Researcher: The target is the doublecortin domain of human Doublecortin domain-containing protein 2. Its site spans helices, strands and loops, and the binder is an antibody Fv.

Target sequence: CTIFLIANGDLINPASRLLIPRKTLNQWDHVLQMVTEKITLRSGAVHRLYTLEGKLVESGAELENGQFYVAVGRDKFKKLPYS

Starting design: VH: EVQLVESGGGLVQPGGSLRLSCAASGFTSISGSMNWVRQAPGKGLEWVGEIEKLSKKITTHYAESVKGRFTISRDDSKNSLYLQMNSLKTEDTAVYYCARFPLFAGLPSSPEEKIDPWGQGTTVTVSS VL: DIVMTQTPLSLSVTPGQPASISCKSSQSKDDGNGQDWINWVLQKPGQSPQRLIYEASKRDSGVPDRFSGSGSGTDFTLKISRVEAEDVGVYYCMQLQPPITFGQGTKLEIK

Backbone model:
Amino acid sequence: CTIFLIANGDLINPASRLLIPRKTLNQWDHVLQMVTEKITLRSGAVHRLYTLEGKLVESGAELENGQFYVAVGRDKFKKLPYS
Amino acid sequence: EVQLVESGGGLVQPGGSLRLSCAASGFTSISGSMNWVRQAPGKGLEWVGEIEKLSKKITTHYAESVKGRFTISRDDSKNSLYLQMNSLKTEDTAVYYCARFPLFAGLPSSPEEKIDPWGQGTTVTVSS
Amino acid sequence: DIVMTQTPLSLSVTPGQPASISCKSSQSKDDGNGQDWINWVLQKPGQSPQRLIYEASKRDSGVPDRFSGSGSGTDFTLKISRVEAEDVGVYYCMQLQPPITFGQGTKLEIK
């Protein structure tokens, strides 16, 4: 599964592409590790993924190939016009 | 089994320095957030600070009461966490715990490896 | 800093009866996601703290189902449906946005 990642609150940098192996999608903690390794947050590790609309993603089964997600630490999701 | 063991506590005078250690064992990887929490005699729990590490990225946060005086570091080759305490005050007297929370990234896949992520504590006494 | 206020600070409960502990955060604004960063920990007499509940309502591994967490926004609750002798100790709520803060603790005793 390939997804595109945007850091919470970042309207400047282009999205980062991440390929998640199929066997890893069943291990949400490992997905968040891969996301944390891929994207830099000022707050530190990525703890949550949200859709661009602000819906919390709770499992790998909710990830859709080719879709964009906002990576968020332990702070609030910032609803912005992400591109 | 996952185990955290603190050491380095003792008696120190106000204005002094002390370094606490936390040895981690049973972890597949020590990625994620490691914390120091203290408890003054007869009092509740107070967070001291955290260090998060993933790959080469390290982020620290501190309670305002210790910011500028305490420094958290880690040594991955020894699987250890440290708390450097400078300019100690009598109000720093407490049992100091290391703990892993929130539980996320780098967790073992085995359920038995999730037993009690808090250490047993080490006592620091700051007194004249 | 976010202040966490627990009530009551002390409980004395007959075995088999329910118990309820309230935890209120000083942030009043609700964005629909804030409660996710709430844990409940128990410190039994002479022991280190241990986690019971994470993300406001999820039980840790090995925690009996008589423990439940709920709440959102600024108001969170820990309930014990039937208190047992092994439940004695001090219960803390905590919020995990740095700087991390704990409630004052609630001491639970058996009468």

Modeller: All structures and binding effects here are computed, and none is measured. H: and L: mark the binder's heavy and light chains, each numbered sequentially; unprefixed residues are the target's. Initially, H:Glu50 and H:Glu52 form salt bridges with Arg74, while L:Trp37 lies against His47, Arg48 and Arg74.

Researcher: What does H:Ala105→His + L:Lys29→Glu + L:Pro98→Asp do?

Modeller: Of the original residues, only L:Pro98 has a steady contact, with Arg74. The candidate is predicted to weaken binding. Its placement is uncertain, so contacts cannot identify the responsible mutation.

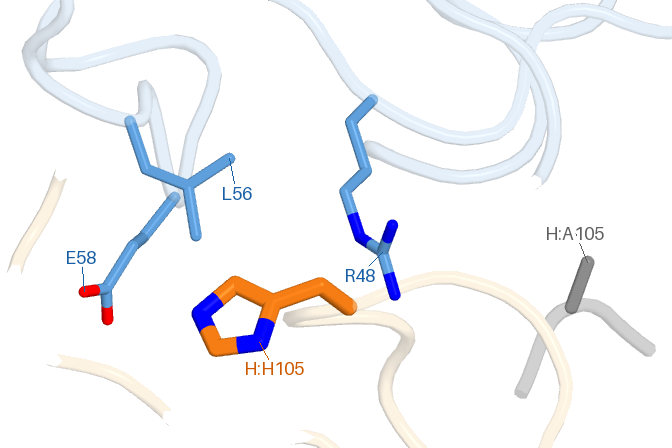
H:Ala105→His near Arg48, Leu56 and Glu58, with the old binder overlaid on the new pose, the old side chain gray, the new orange and target residues blue. These views use one predicted model apiece and draw its polar contacts as dashes; the description keeps to bonds found in a majority of the models.

Researcher: And H:Leu54→Tyr + H:Lys57→Arg + L:Asn33→Tyr?

Modeller: H:Leu54 rests on Gln33 and Thr36, H:Lys57 grazes Thr40, and L:Asn33 grazes Tyr50. Predicted affinity stays about level. H:Tyr54 adds Ala45, H:Arg57 hydrogen-bonds to the Thr36 and Ile39 backbones, and L:Tyr33 meets Arg74 through Lys76. The pose shifts and L:Trp37 loses Arg48, possibly offsetting these gains.

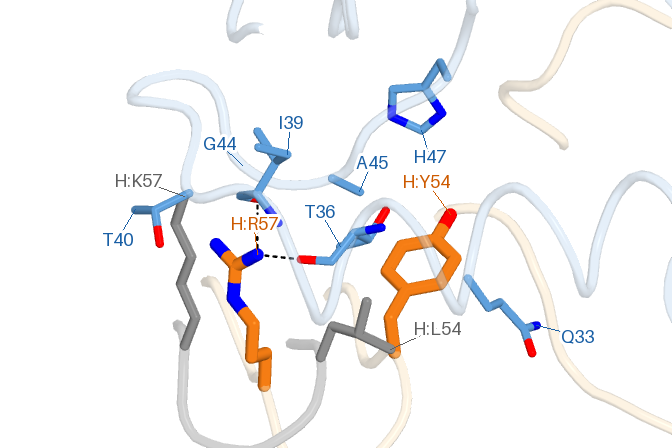
H:Leu54→Tyr + H:Lys57→Arg with Gln33, Thr36, Ile39 and Ala45.

Researcher: What about H:Phe104→Thr, in CDR-H3?

Modeller: The phenylalanine lies against His47. Replacing it is expected to leave affinity similar. Threonine only brushes Ala45 and His47, but its neighbours pick up Asp29 and Leu32, which may compensate.

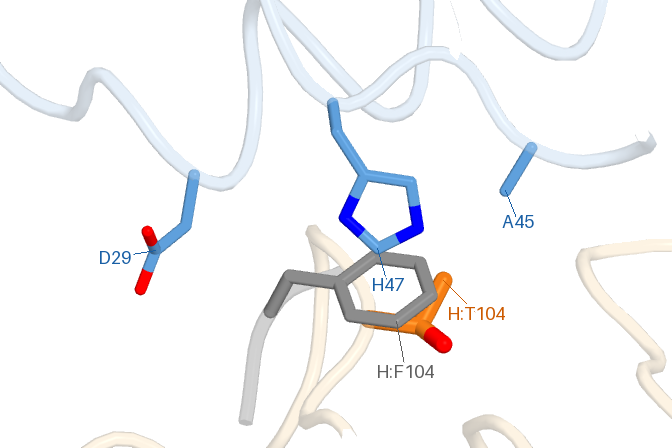
H:Phe104→Thr with Asp29, Ala45 and His47.

Researcher: And H:Leu107→Pro, along that loop?

Modeller: Leucine just reaches Asp29. Little change in binding is predicted, so the start remains the current lead. Proline makes no lasting contact, and there is probably little to lose.

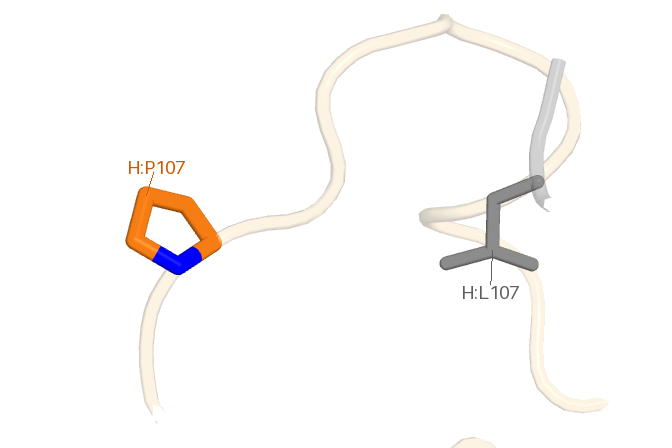
H:Leu107→Pro, with the old binder overlaid on the new pose.

Researcher: How does H:Lys57→Val + H:Pro108→Asp + L:Gly32→Pro fare?

Modeller: H:Lys57 skims Thr40, and the others lack steady contacts. This combination is predicted to strengthen binding and becomes the current lead. H:Val57 settles against Thr36, H:Asp108 meets Asn26 and hydrogen-bonds to the Trp28 backbone, and L:Pro32 brushes Gly54. Compact packing and a new polar anchor may both help, though their contributions cannot be separated.

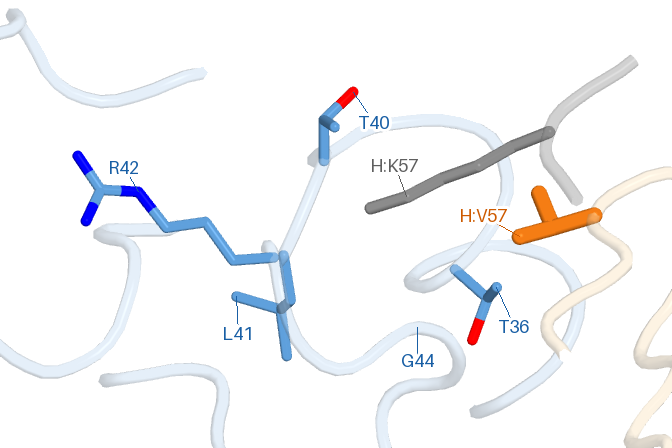
H:Lys57→Val with Thr36, Thr40 and Gly44.

Researcher: What follows from H:Leu54→Ser + H:Thr59→Gln + H:Pro102→Tyr?

Modeller: H:Leu54 covers Gln33, Thr36 and Ala45, H:Thr59 sits on Gly44, and H:Pro102 grazes His47. Predicted stability is about the same, so the lead stands. Serine and glutamine touch only lightly, and tyrosine finds no steady partner. New CDR-H1 contacts with Asp29, His30 and Gln33 may replace the lost packing.

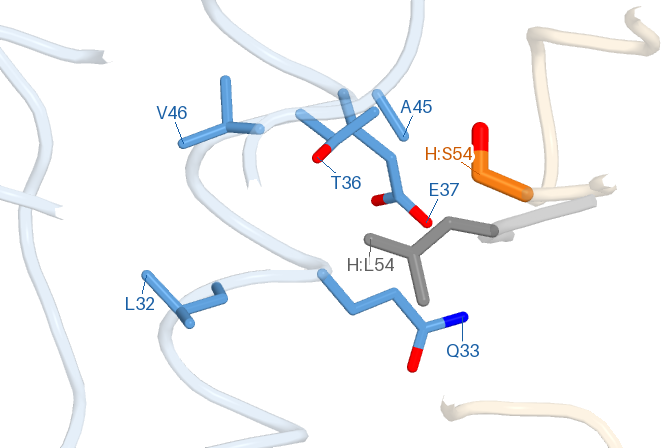
H:Leu54→Ser with Gln33, Thr36, Glu37 and Ala45.

Researcher: And L:Asn33→Tyr alone?

Modeller: In the current lead, this CDR-L1 asparagine rests on Leu56. No appreciable affinity change is expected, and the mutation is not kept. Tyrosine contacts Tyr50 and Leu56 and hydrogen-bonds to the latter's backbone, but H:Phe104 loses His47, perhaps cancelling the benefit.

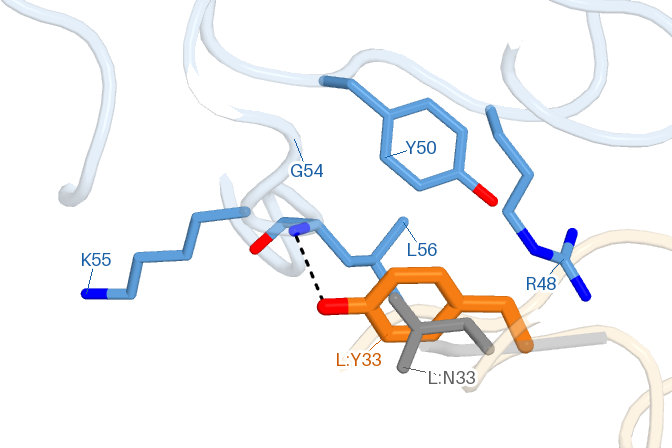
L:Asn33→Tyr with Tyr50 and Leu56.

Researcher: What about H:Ser33→Asp + H:Asp108→Trp + L:Gln97→Lys?

Modeller: H:Ser33 brushes Arg74, H:Asp108 engages Asn26 and Trp28, and L:Gln97 lies against Arg74 and Asp75. The candidate is predicted to destabilize the complex severely, and no reliable arrangement emerges. Losing aspartate's hydrogen bond or putting lysine beside the positive Arg74 could contribute, but neither is isolated.

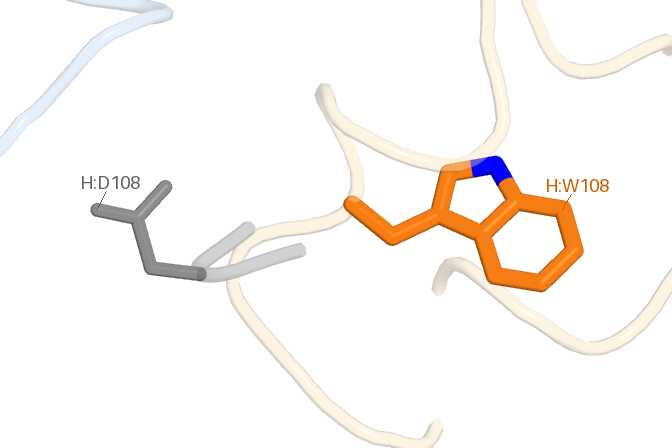
H:Asp108→Trp, with the old binder overlaid on the new pose.

Researcher: What does H:Ser55→Gly do in CDR-H2?

Modeller: Serine touches and hydrogen-bonds to Glu37. Glycine is expected to enhance affinity and is carried forward. It only skims Gln33 and Glu37, but the H:Lys56 backbone now bonds to Glu37. Glycine's flexibility plausibly lets the loop present its main chain to this helix.

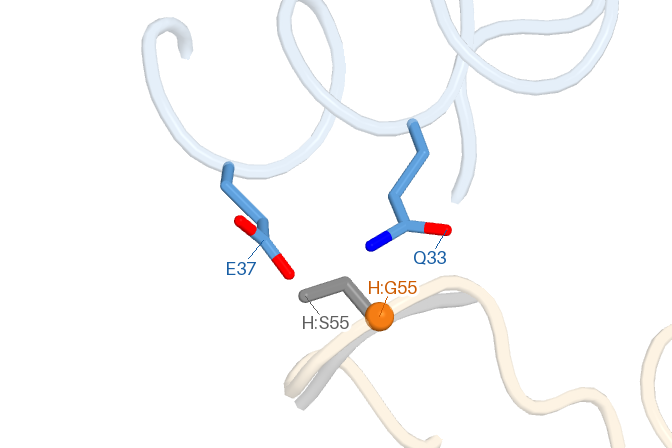
H:Ser55→Gly with Gln33 and Glu37.

Researcher: And L:Trp37→Lys?

Modeller: Tryptophan spans His47, Arg48 and Arg74, and hydrogen-bonds to the Arg74 backbone. Lysine is predicted to weaken binding greatly, with no dependable pose. The likely cost is exchanging a broad aromatic surface for a positive charge between arginines.

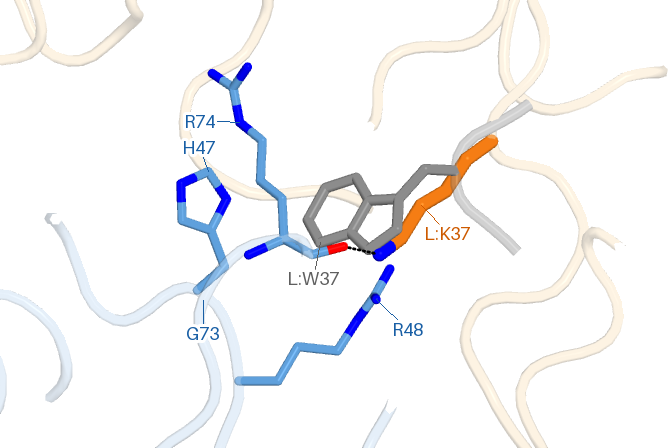
L:Trp37→Lys with His47, Arg48 and Arg74.

Researcher: How does L:Asn33→Tyr behave on this lead?

Modeller: Here asparagine lightly touches Tyr50 and Gly54. Predicted binding is essentially unchanged, so the lead stays. Tyrosine hydrogen-bonds to Arg48 and Tyr50 and leans on the latter, while H:Leu103 loses His47, suggesting another trade.

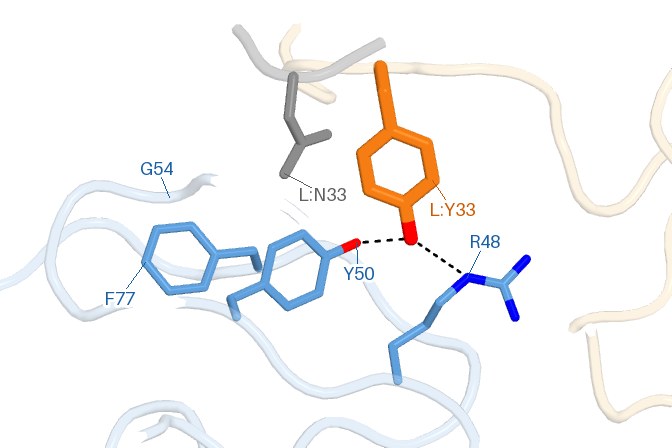
L:Asn33→Tyr with Arg48, Tyr50 and Gly54.

Researcher: What about H:Ala105→Glu?

Modeller: Alanine sits just within reach of Trp28, His47 and Arg48. This mutation is expected to reduce affinity sharply. The binder cannot be placed reliably, so contacts offer no explanation. Despite the nearby arginine, there may be too little room for a larger, charged group.

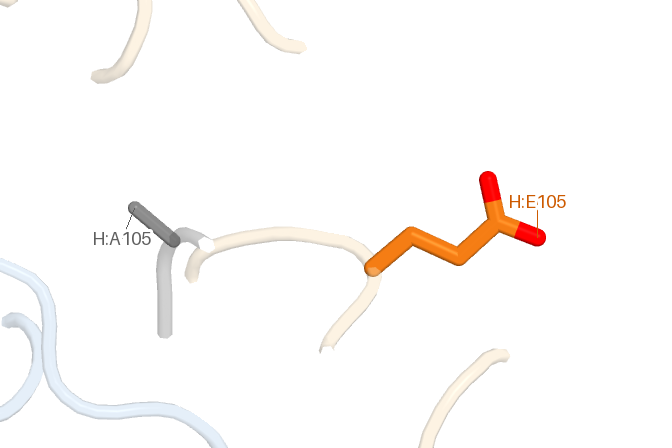
H:Ala105→Glu, with the old binder overlaid on the new pose.

Researcher: And H:Phe104→Leu + H:Leu107→Arg + L:Asn33→Tyr?

Modeller: H:Phe104 now rests on Leu32, H:Leu107 pairs backbone to backbone with Glu58, and L:Asn33 skims Tyr50 and Gly54. Together the mutations are predicted to stabilize the complex greatly, making this the current lead. H:Leu104 fits against Asp29, Leu32 and His47. H:Arg107 keeps the backbone bond and adds a salt bridge to Glu62, while L:Tyr33 lies on Tyr50 and Gly54. Since tyrosine alone changes little, the heavy-chain mutations probably matter, individually or through the combination.

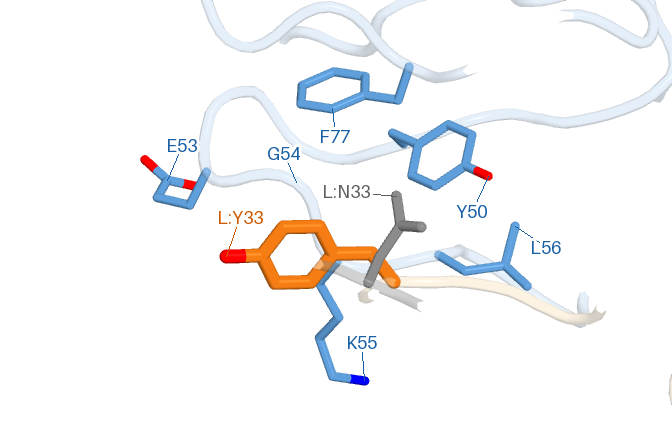
L:Asn33→Tyr with Tyr50, Gly54 and Leu56.

Researcher: What does L:Pro99→Leu do in CDR-L3?

Modeller: Proline has no steady target contact. Leucine is predicted to strengthen binding and joins the lead. It presses against Arg74, probably supplying nonpolar surface for that long side chain. Elsewhere, the H:Ala105 backbone gains hydrogen bonds to Trp28 and His47, so some benefit may be indirect.

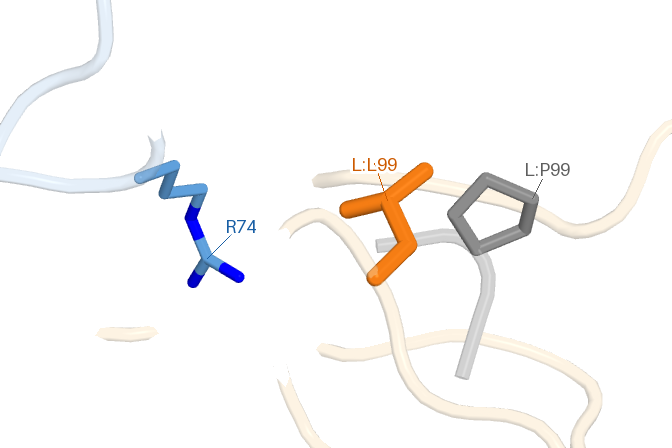
L:Pro99→Leu with Arg74.

Researcher: And H:Glu50→Tyr + H:Val57→Leu + H:Ala105→Asn?

Modeller: H:Glu50 forms a salt bridge with Arg74, and H:Val57 contacts Thr36 and Gly44. H:Ala105 nestles against Arg48 and Leu56, its backbone bonded to Trp28 and His47. The candidate is expected to reduce affinity substantially and is set aside. In a shifted pose, H:Tyr50 hydrogen-bonds to Arg74 without pairing charges, H:Leu57 adds Ala45, and H:Asn105 exchanges alanine's contacts for a backbone bond to Arg48. The lost salt bridge and rearranged CDR-H3 are plausible causes, though inseparable here.

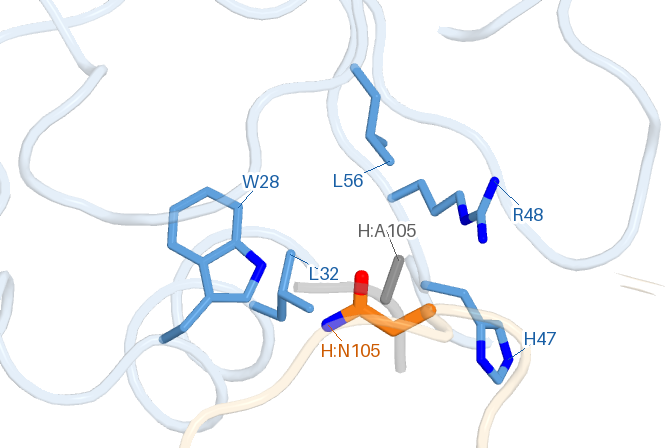
H:Ala105→Asn with Trp28, His47, Arg48 and Leu56.

Researcher: Which design ranks highest overall?

Modeller: The one carrying H:Ser55→Gly + H:Lys57→Val + H:Phe104→Leu + H:Leu107→Arg + H:Pro108→Asp + L:Gly32→Pro + L:Asn33→Tyr + L:Pro99→Leu. It is predicted to bind far more strongly than the start, with a confidently modelled interface.

Final sequence: VH: EVQLVESGGGLVQPGGSLRLSCAASGFTSISGSMNWVRQAPGKGLEWVGEIEKLGKVITTHYAESVKGRFTISRDDSKNSLYLQMNSLKTEDTAVYYCARFPLLAGRDSSPEEKIDPWGQGTTVTVSS VL: DIVMTQTPLSLSVTPGQPASISCKSSQSKDDPYGQDWINWVLQKPGQSPQRLIYEASKRDSGVPDRFSGSGSGTDFTLKISRVEAEDVGVYYCMQLQPLITFGQGTKLEIK

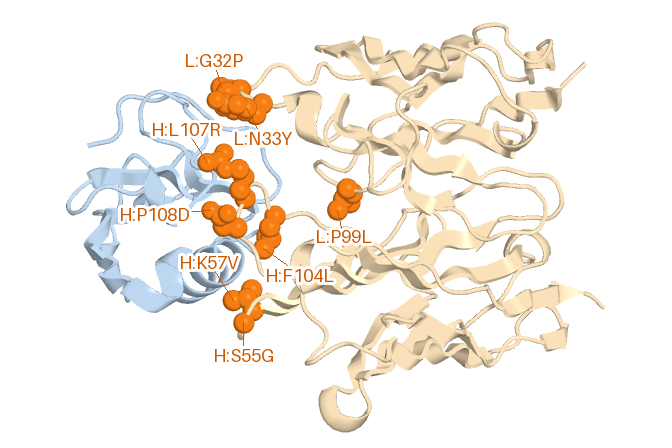
The whole final complex, with the target pale blue, the binder pale orange and side chains differing from the start as orange spheres.

Researcher: What does this target want from a binder?

Modeller: The predictions favor surrounding Arg74 with acids at H:50 and H:52 and nonpolar packing from L:Pro98 and L:Leu99, with aromatic L:Trp37 against His47 and Arg48. They also favor small residues where the binder's backbone approaches the target, namely H:Gly55 and H:Ala105.

With support only from combinations, they favor aliphatic side chains at H:57 and H:104, a positive H:Arg107 facing Glu58 and Glu62, and H:Asp108 beside Trp28. They argue against lysine at L:37, glutamate and probably other larger residues at H:105, and, more tentatively, disturbing the charges around Arg74. Extra contacts alone often leave predicted binding unchanged when others are lost in exchange.